# Replacements in a nanobody against a bacterial cupin

The target is a cupin from bacteria.

Target sequence: MVRFIEQPMVIEAAGNTPKFIEEFIGRVNSETKEVSIARMRSPGGWLEPGQTPEFDEYSVVLKGMLQVKTKKQIFQVHAGQAIIISAGEWVQYSTPSDEGAEYFAICIPAFSRGMVHRDK

Starting nanobody binder, numbered sequentially along the chain: EVQLVESGGGLVQPGRSLTLSCAASGFTFSDKIAGWYRQAPGKQRELVAAIRGGLTGYADSVKGRFTISRDNAKNSIYLQMNSLRPEDTALYYCARQEGDTFSSPAVWGQGTQVTVSS

Computed backbone of the complex, before any changes:
């Protein structure tokens, strides 16, 4: 079966500043439970609370730098790089550089607020 | 020539309101990311409100108090600031990204001062 997605759906972002999230595939825009795919556009200085998701998350950075804090270390994921965070790992995302970041986030299974488990 | 001009700043008492305006010339806001940033003395410039098409977003510190809007006929964006606090004191800048992402180059205005004090 072929399904054409004509446009993404806007999702409200967490964090201290505005951030634009466009879900192309996922629970809301395509009623897809197996995977979600969203384009993230974060300004410089964006930070969200830490989280311990029930999903695997794959981030592919197209522009700028995504900072990814884990229990063990902090990664700086630059344009052309990617990171995999497995379900059950604690992680905190931010875009501290002035240029912010543009990246895709892929979640398996599809993202939902109930599976994120944000701190506090 | 591409320009952004802010206006509407001033000195106000806590709890009062101001409306900031940003008029563009030489380009349009219509489909690009545009927003209001602020910079207080000794602090980094921070994005407080952003708009793209019909989509708006706000920093947590201003949610429920500030509203960004756009008027395409006047080629302008606005920031309605209600329930102003001393912590909102800053130089406010309008900016428009050349592309559809924050990483693209931006056109900046000169800024308009907002001072909230008794």
């Amino acid at each position: 079966m072929v399904r054409f997605i004509e446009q993404p759906m806007v999702i409200e972002a967490a964090g201290n500043t505005p951030k634009f999230i466009e879900e192309f595939i996922g629970r809301v825009n395509s009623e897809t439970k197996e995977v979600s795919i969203a384009r993230m556009r974060s300004p410089g200085g964006w930070l969200e609370p830490g989280q311990t998701p029930e999903f695997d998350e794959y981030s592919v950075v197209l522009k700028g730098m995504l900072q990814v804090k884990t229990k063990k270390q902090i990664f700086q994921v630059h344009a052309g790089q990617a990171i995999i965070i497995s379900a059950g790992e604690w992680v905190q995302y931010s875009t501290p550089s002035d240029e912010g970041a543009e990246y895709f986030a892929i979640c398996i299974p599809a993202f939902s607020r109930g599976m994120v488990h944000r701190d506090k | 020539e591409v320009q952004l001009v802010e206006s509407g700043g001033g000195l106000v008492q806590p709890g009062r309101s101001l409306t900031l305006s940003c008029a563009a010339s030489g380009f349009t806001f219509s489909d690009k990311i545009a927003g209001w940033y602020r910079q207080a003395p000794g602090k980094q410039r921070e994005l407080v409100a952003a708009i793209r098409g019909g989509l708006t977003g706000y920093a947590d510190s201003v949610k429920g108090r500030f509203t960004i809007s756009r008027d395409n006929a006047k080629n302008s964006i606005y920031l309605q600031m209600n329930s102003l606090r001393p912590e909102d004191t800053a130089l406010y800048y309008c900016a428009r990204q050349e592309g559809d992402t924050f990483s693209s180059p931006a056109v900046w205005g000169q800024g308009t001062q907002v001072t909230v004090s008794s």

Every structure and every verdict on binding here is a prediction from a computed model, not a measurement.

## p.Thr101Ser

Binder Thr101, in CDR3, rests against target Arg41. Is the serine mutant expected to bind more tightly or more loosely than the starting design?

Prediction: Neither; it binds about as well. Ser101 only grazes target Lys63 and Glu102, so threonine's methyl group seems to add little. The starting design remains the running best.

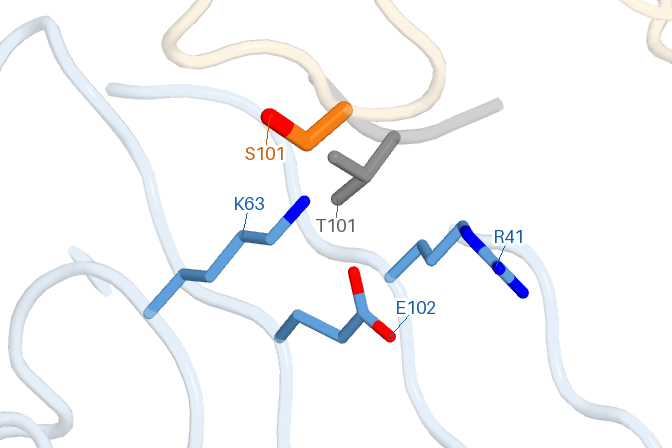
Close-up of p.Thr101Ser, with the old side chain gray, the new one orange, and target Arg41, Lys63 and Glu102 blue. Only one of the repeated predictions is pictured each time, with dashes for its possible hydrogen bonds; only those that persist from model to model count as bonds in the text.

## p.Ser104Asp

Binder Ser104, in CDR3, has no lasting contact with the target. True or false: aspartate here would favor binding in the model.

Prediction: True, and this becomes the running best. Asp104 forms a salt bridge with target Lys63, and pairing these opposite charges likely explains the gain.

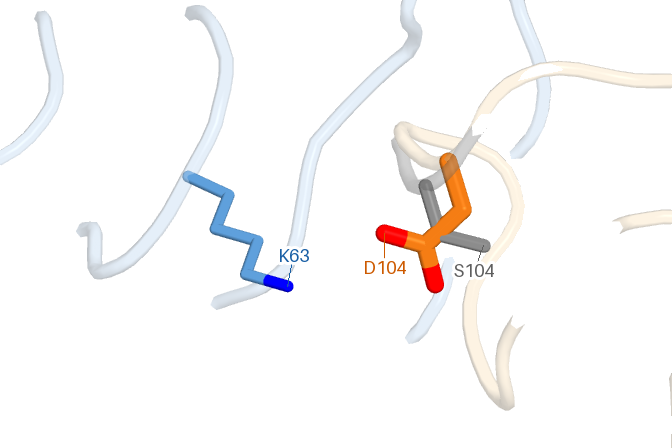
p.Ser104Asp with target Lys63.

## p.Arg52Tyr + p.Thr101Ser

Binder Arg52, in CDR2, lies against target Phe20 and near the like charge of target Arg41, which binder Thr101 touches. Is the mutant with Tyr52 and Ser101 predicted to be stronger or weaker than the running best?

Prediction: Stronger, and both replacements are kept. Tyr52 sits against target Phe20 and Arg41, while Ser101 hydrogen-bonds to target Glu102. Trading a repulsive charge for an aromatic ring plausibly helps, although the serine, neutral on its own earlier, may now contribute.

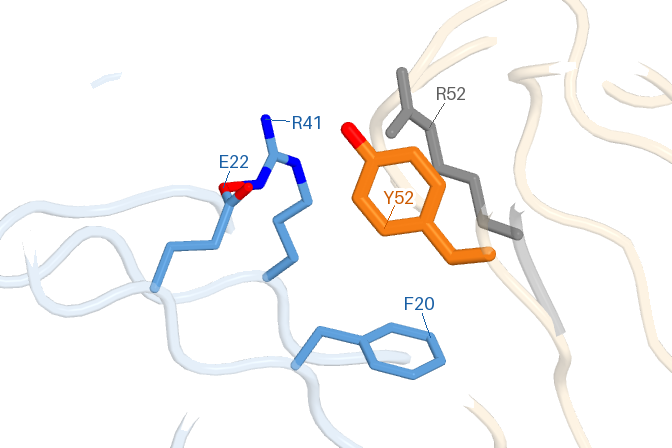
p.Arg52Tyr with target Phe20, Glu22 and Arg41.

## p.Gly57Ile + p.Tyr58Ile + p.Phe102Lys

In the binder's CDR2, Gly57 brushes target Pro18 and Phe20, and Tyr58 brushes target Thr17 and Pro18. In CDR3, Phe102 nestles against target Phe20, Arg41, Ser42 and Pro43. True or false: two isoleucines and a lysine here are expected to outperform the running best.

Prediction: False, the mutant underperforms by a wide margin. It cannot be placed reliably on the target. Putting a charge where an aromatic ring sat is a likely cause, but the isoleucines may share the blame.

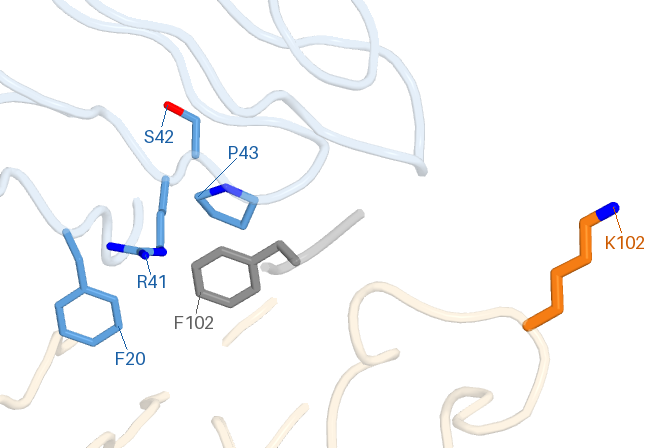
p.Phe102Lys laid onto the earlier design's pose, with target Phe20, Arg41, Ser42 and Pro43.

## p.Ile33Ser + p.Gly57Tyr + p.Ala59Asn

Binder Ile33, in CDR1, leans on target Phe20. In CDR2, Gly57 skims target Pro18 and Phe20, and Ala59 skims the target loop from Asn16 to Pro18. With Ser33, Tyr57 and Asn59, is the modelled binder worse than the running best?

Prediction: Yes, far worse. No dependable binding arrangement emerges. Lost nonpolar contact or crowding by the larger side chains could be responsible.

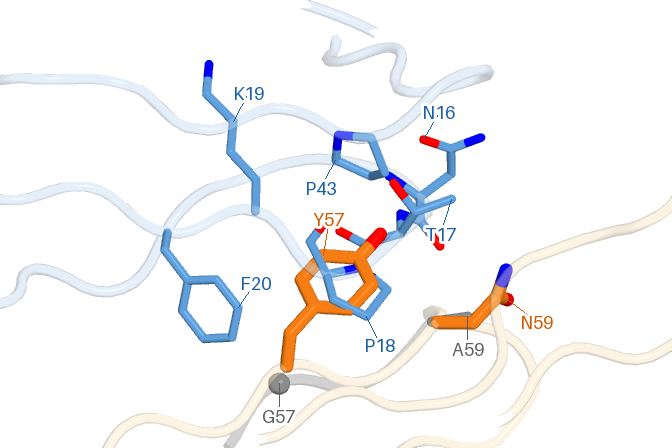
p.Gly57Tyr + p.Ala59Asn laid onto the earlier design's pose, with target Asn16 to Phe20 and Pro43.

## p.Asp104Ser

Binder Asp104 pairs with target Lys63. Is a return to serine tolerated without loss of predicted affinity?

Prediction: No, affinity is lost, so aspartate stays. Ser104 finds no steady partner, which supports the salt bridge as the source of the earlier gain.

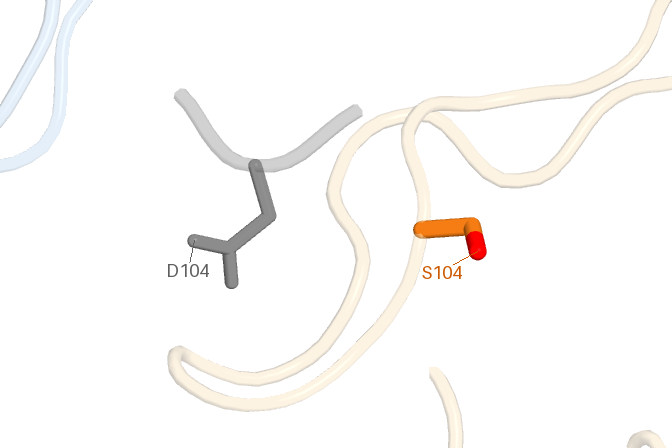
p.Asp104Ser with the old binder laid onto the new pose and no target residue close enough to draw.

## p.Ser103Leu

Binder Ser103, in CDR3, touches target Lys63 and hydrogen-bonds to the backbone of target Glu99. Is the leucine mutant computed to bind more tightly or more loosely than the running best?

Prediction: Far more loosely. Its position on the target is uncertain. Leucine's side chain cannot make the hydrogen bond and may be too bulky for this spot.

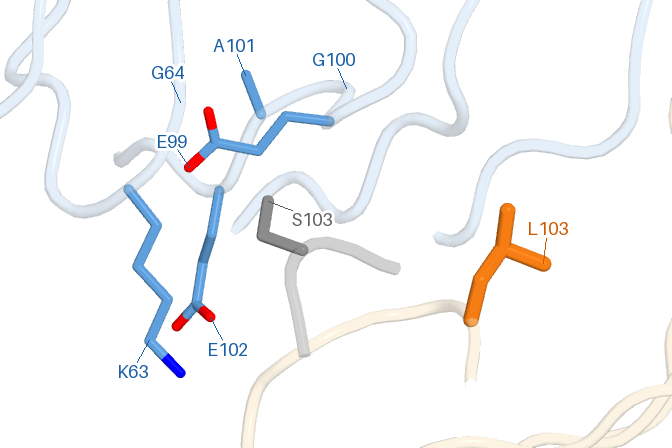
p.Ser103Leu laid onto the earlier design's pose, with target Lys63, Gly64 and Glu99 to Glu102.

## p.Ala50Ser + p.Ala59Leu

Binder Ala50, in CDR2, fits against target Pro18 and Phe20, while binder Ala59 lightly meets target Asn16 to Pro18. True or false: Ser50 with Leu59 would favor modelled binding.

Prediction: False; the pair strongly disfavors it. The model gives no trustworthy complex. A hydroxyl may suit the nonpolar patch poorly, or leucine may crowd the target loop.

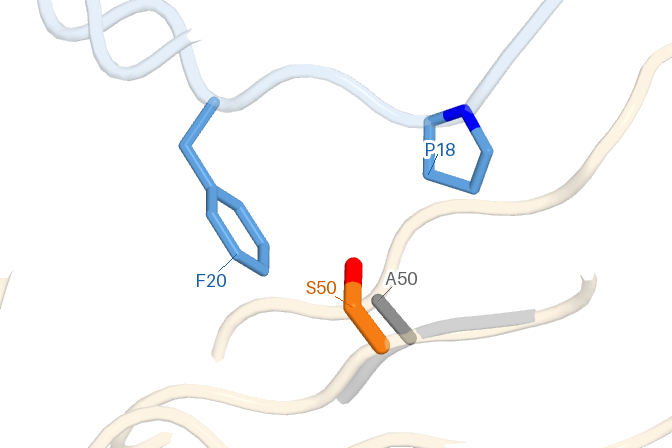
p.Ala50Ser with target Pro18 and Phe20.

## p.Ile33Val + p.Thr56Glu + p.Tyr58Ile

Binder Ile33 contacts target Phe20, which Thr56 in CDR2 only grazes, and binder Tyr58 skims target Thr17 and Pro18. Do Val33, Glu56 and Ile58 make a stronger or a weaker predicted binder?

Prediction: A much weaker one. Without a reliable placement the cause is unclear, though a shorter side chain and a new charge near target Phe20 are both candidates.

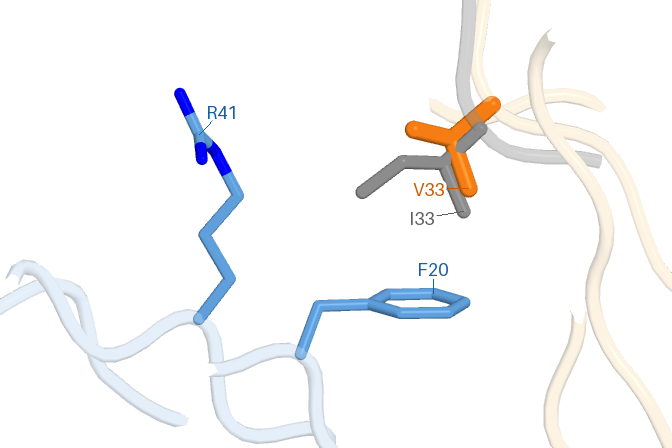
p.Ile33Val laid onto the earlier design's pose, with target Phe20 and Arg41.

## p.Ser101Ile + p.Ser103Gln + p.Asp104Lys

Binder Ser101 hydrogen-bonds to target Glu102, binder Ser103 meets target Lys63 and Glu99, and binder Asp104 pairs with that same lysine. True or false: Ile101, Gln103 and Lys104 are expected to outperform the running best.

Prediction: False, they underperform. Ile101 lies against target Lys63, while Gln103 and Lys104 just reach target Asp98. Binder Asp100 loses its backbone hydrogen bond to target Arg41. The lost polar bonds probably outweigh new contacts from binder Ala59 and Asp60 to target Ala14, Gly15 and Thr17.

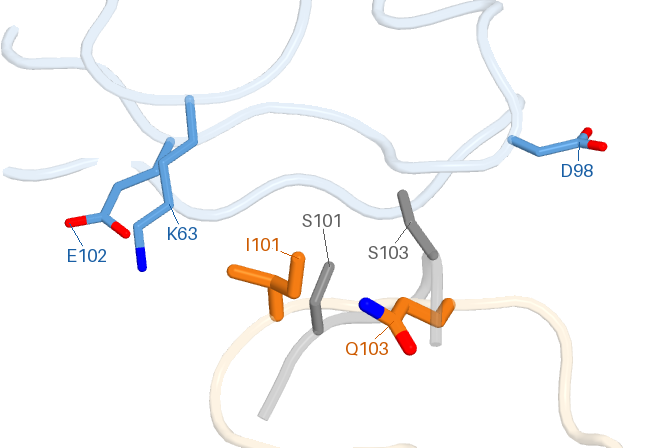
p.Ser101Ile + p.Ser103Gln, the old binder laid onto the new pose, with target Lys63, Asp98 and Glu102.

## p.Tyr52Asp + p.Tyr58Met + p.Ser101Asp

Binder Tyr52 rests on target Phe20 and Arg41, binder Tyr58 brushes target Thr17 and Pro18, and binder Ser101 bonds to target Glu102. Is computed binding worse with Asp52, Met58 and Asp101?

Prediction: Yes, much worse. No credible bound arrangement appears. Losing the ring at position 52 could hurt, as could placing an acid beside target Glu102.

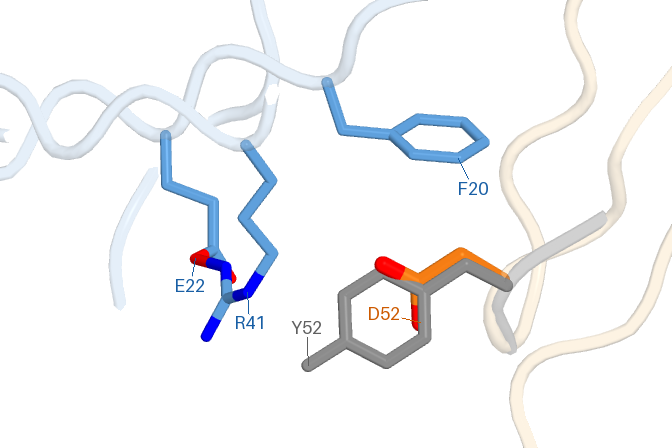
p.Tyr52Asp laid onto the earlier design's pose, with target Phe20, Glu22 and Arg41.

## p.Gly57Ser + p.Gln97Arg + p.Asp100Asn

Binder Gly57 grazes target Pro18 and Phe20. In CDR3, Gln97 has no steady target partner, and Asp100 makes a salt bridge and a backbone hydrogen bond with target Arg41 but sits near negatively charged target Glu102. Are Ser57, Arg97 and Asn100 tolerated without loss of predicted affinity?

Prediction: Yes, and affinity even improves, so all three carry forward. Ser57 settles against target Pro18 and Phe20 and hydrogen-bonds to the backbone of target Lys19. Asn100 keeps the backbone bond while shedding both salt bridge and repulsion, and Arg97 has no lasting contact. Binder Tyr52 gains a hydrogen bond to target Arg41. Closer fit and less repulsion may both help, but no single replacement can take the credit.

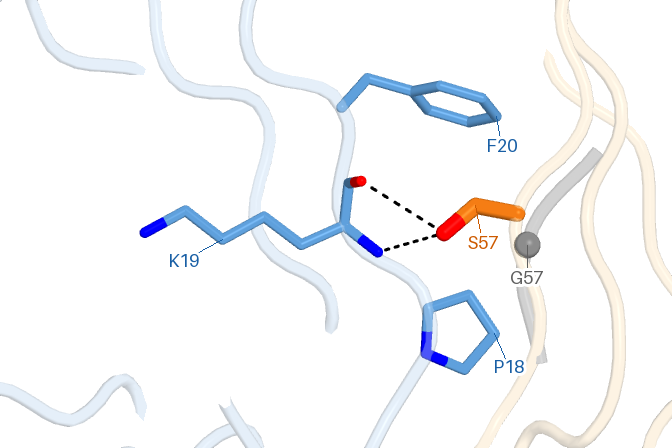
p.Gly57Ser with target Pro18, Lys19 and Phe20.

## p.Tyr58Leu + p.Ala59Val

Binder Tyr58 and Ala59 make only light contact with the target loop around Thr17 and Pro18. Are Leu58 and Val59 expected to tighten or loosen binding?

Prediction: They loosen it. Leu58 grazes target Pro18 and Val59 presses against it, contacts that do not explain the loss.

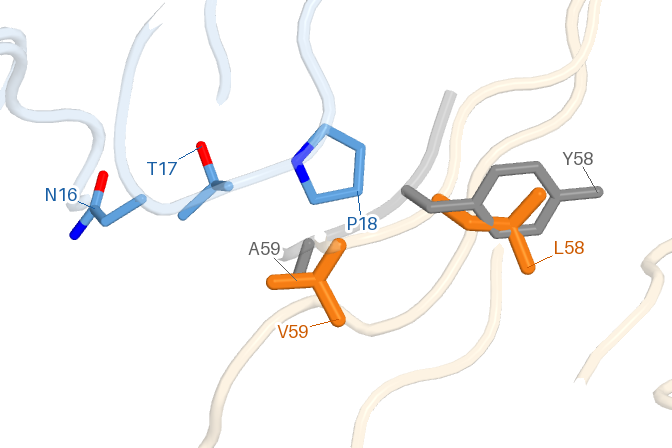
p.Tyr58Leu + p.Ala59Val with target Asn16, Thr17 and Pro18.

## p.Ala59His + p.Phe102Met

Binder Ala59 skims target Asn16 to Pro18, and binder Phe102 spans target Phe20 and Arg41 to Pro43. True or false: His59 with Met102 would favor modelled binding.

Prediction: False; they disfavor it greatly. His59 meets target Asn16 and Thr17, while Met102 keeps the phenylalanine's partners except Phe20. Binder Tyr52 trades target Arg41 for Val10 and Glu22, binder Leu55 reaches target Ile11, and the binder's own Lys63 loses a salt bridge to target Glu12. The interface appears to shift, and either replacement could be the cause.

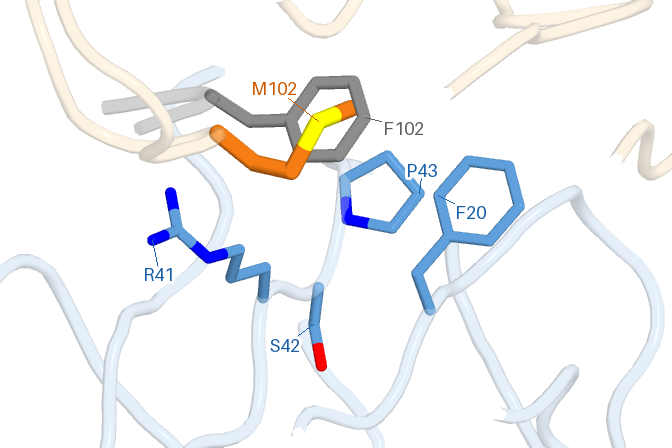
p.Phe102Met with target Phe20, Arg41, Ser42 and Pro43.

## p.Leu55Ser

Binder Leu55, in CDR2, lies against target Val10 and Phe20. Is the serine mutant predicted to be stronger or weaker than the running best?

Prediction: Stronger, and it takes over as the running best. Ser55 touches the same target residues, so the contacts leave the gain unexplained. A smaller side chain may simply fit more easily.

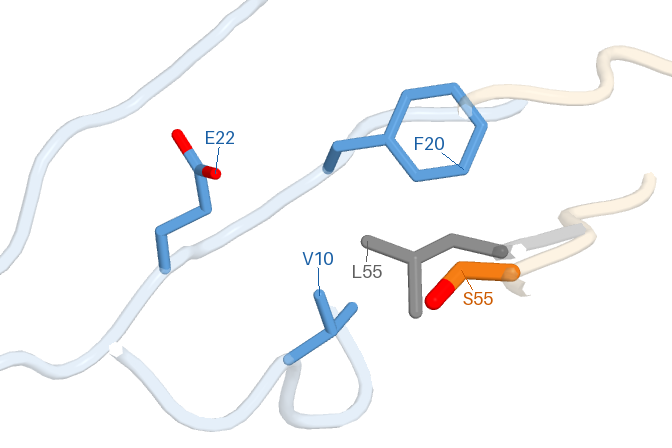
p.Leu55Ser with target Val10, Phe20 and Glu22.

## p.Ser101Gln

Binder Ser101 now only brushes target Arg41, Lys63 and Glu102. True or false: the glutamine mutant is expected to outperform the running best.

Prediction: False, it falls far short. Gln101 hydrogen-bonds to target Glu102, and binder Ala59 and Asp60 gain contacts with target Thr17 and Gly15. However, binder Tyr52 loses its hydrogen bond to target Arg41, and binder Ser103 loses its contact with target Lys63 and its backbone-to-backbone bond with target Glu99. The longer side chain may push CDR3 out of place.

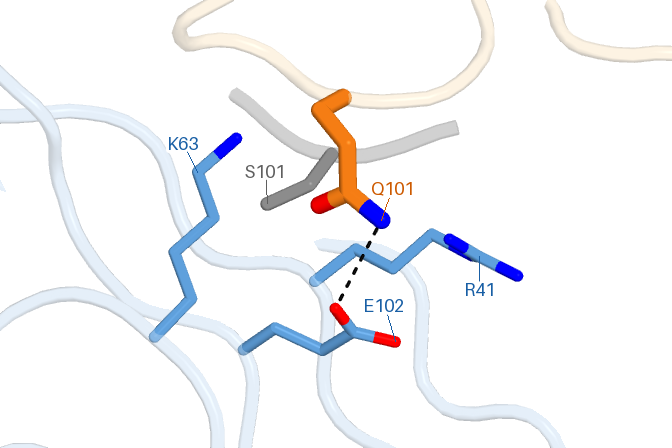
p.Ser101Gln with target Arg41, Lys63 and Glu102.

## What does this target want from a binder?

The best design overall carries p.Arg52Tyr + p.Leu55Ser + p.Gly57Ser + p.Gln97Arg + p.Asp100Asn + p.Thr101Ser + p.Ser104Asp. It is predicted to bind far better than the start, through a confidently modelled interface.

Final sequence: EVQLVESGGGLVQPGRSLTLSCAASGFTFSDKIAGWYRQAPGKQRELVAAIYGGSTSYADSVKGRFTISRDNAKNSIYLQMNSLRPEDTALYYCARREGNSFSDPAVWGQGTQVTVSS

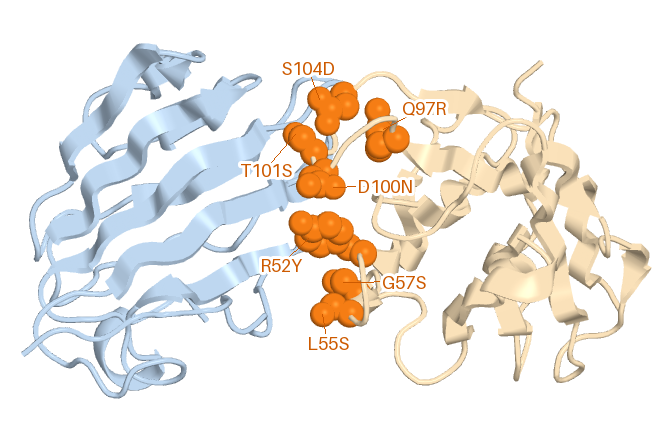
The final complex, with the target pale blue, the binder pale orange and side chains that differ from the start as orange spheres.

The predictions favor covering the target surface formed by Pro18, Phe20, Arg41 and Pro43 with aromatic rings at binder positions 52 and 102, supported by framework Leu47 and small side chains at 50, 55 and 57. In CDR3 they favor an acid at 104 to pair with target Lys63, serine at 103 to bond with the backbone of target Glu99, and a small residue at 101. Neutral Asn100 in the binder suffices for the backbone bond to target Arg41. Framework Asp60 and Lys63 of the binder add polar links to target Asn16 and Glu12.

The predictions disfavor longer side chains at binder positions 101 and 103, and removal of the acid at 104. Every mutant that alters binder Ile33, Ala50, Tyr58, Ala59 or Phe102 also fares worse, though always with other replacements present, so the case for preserving each is less certain.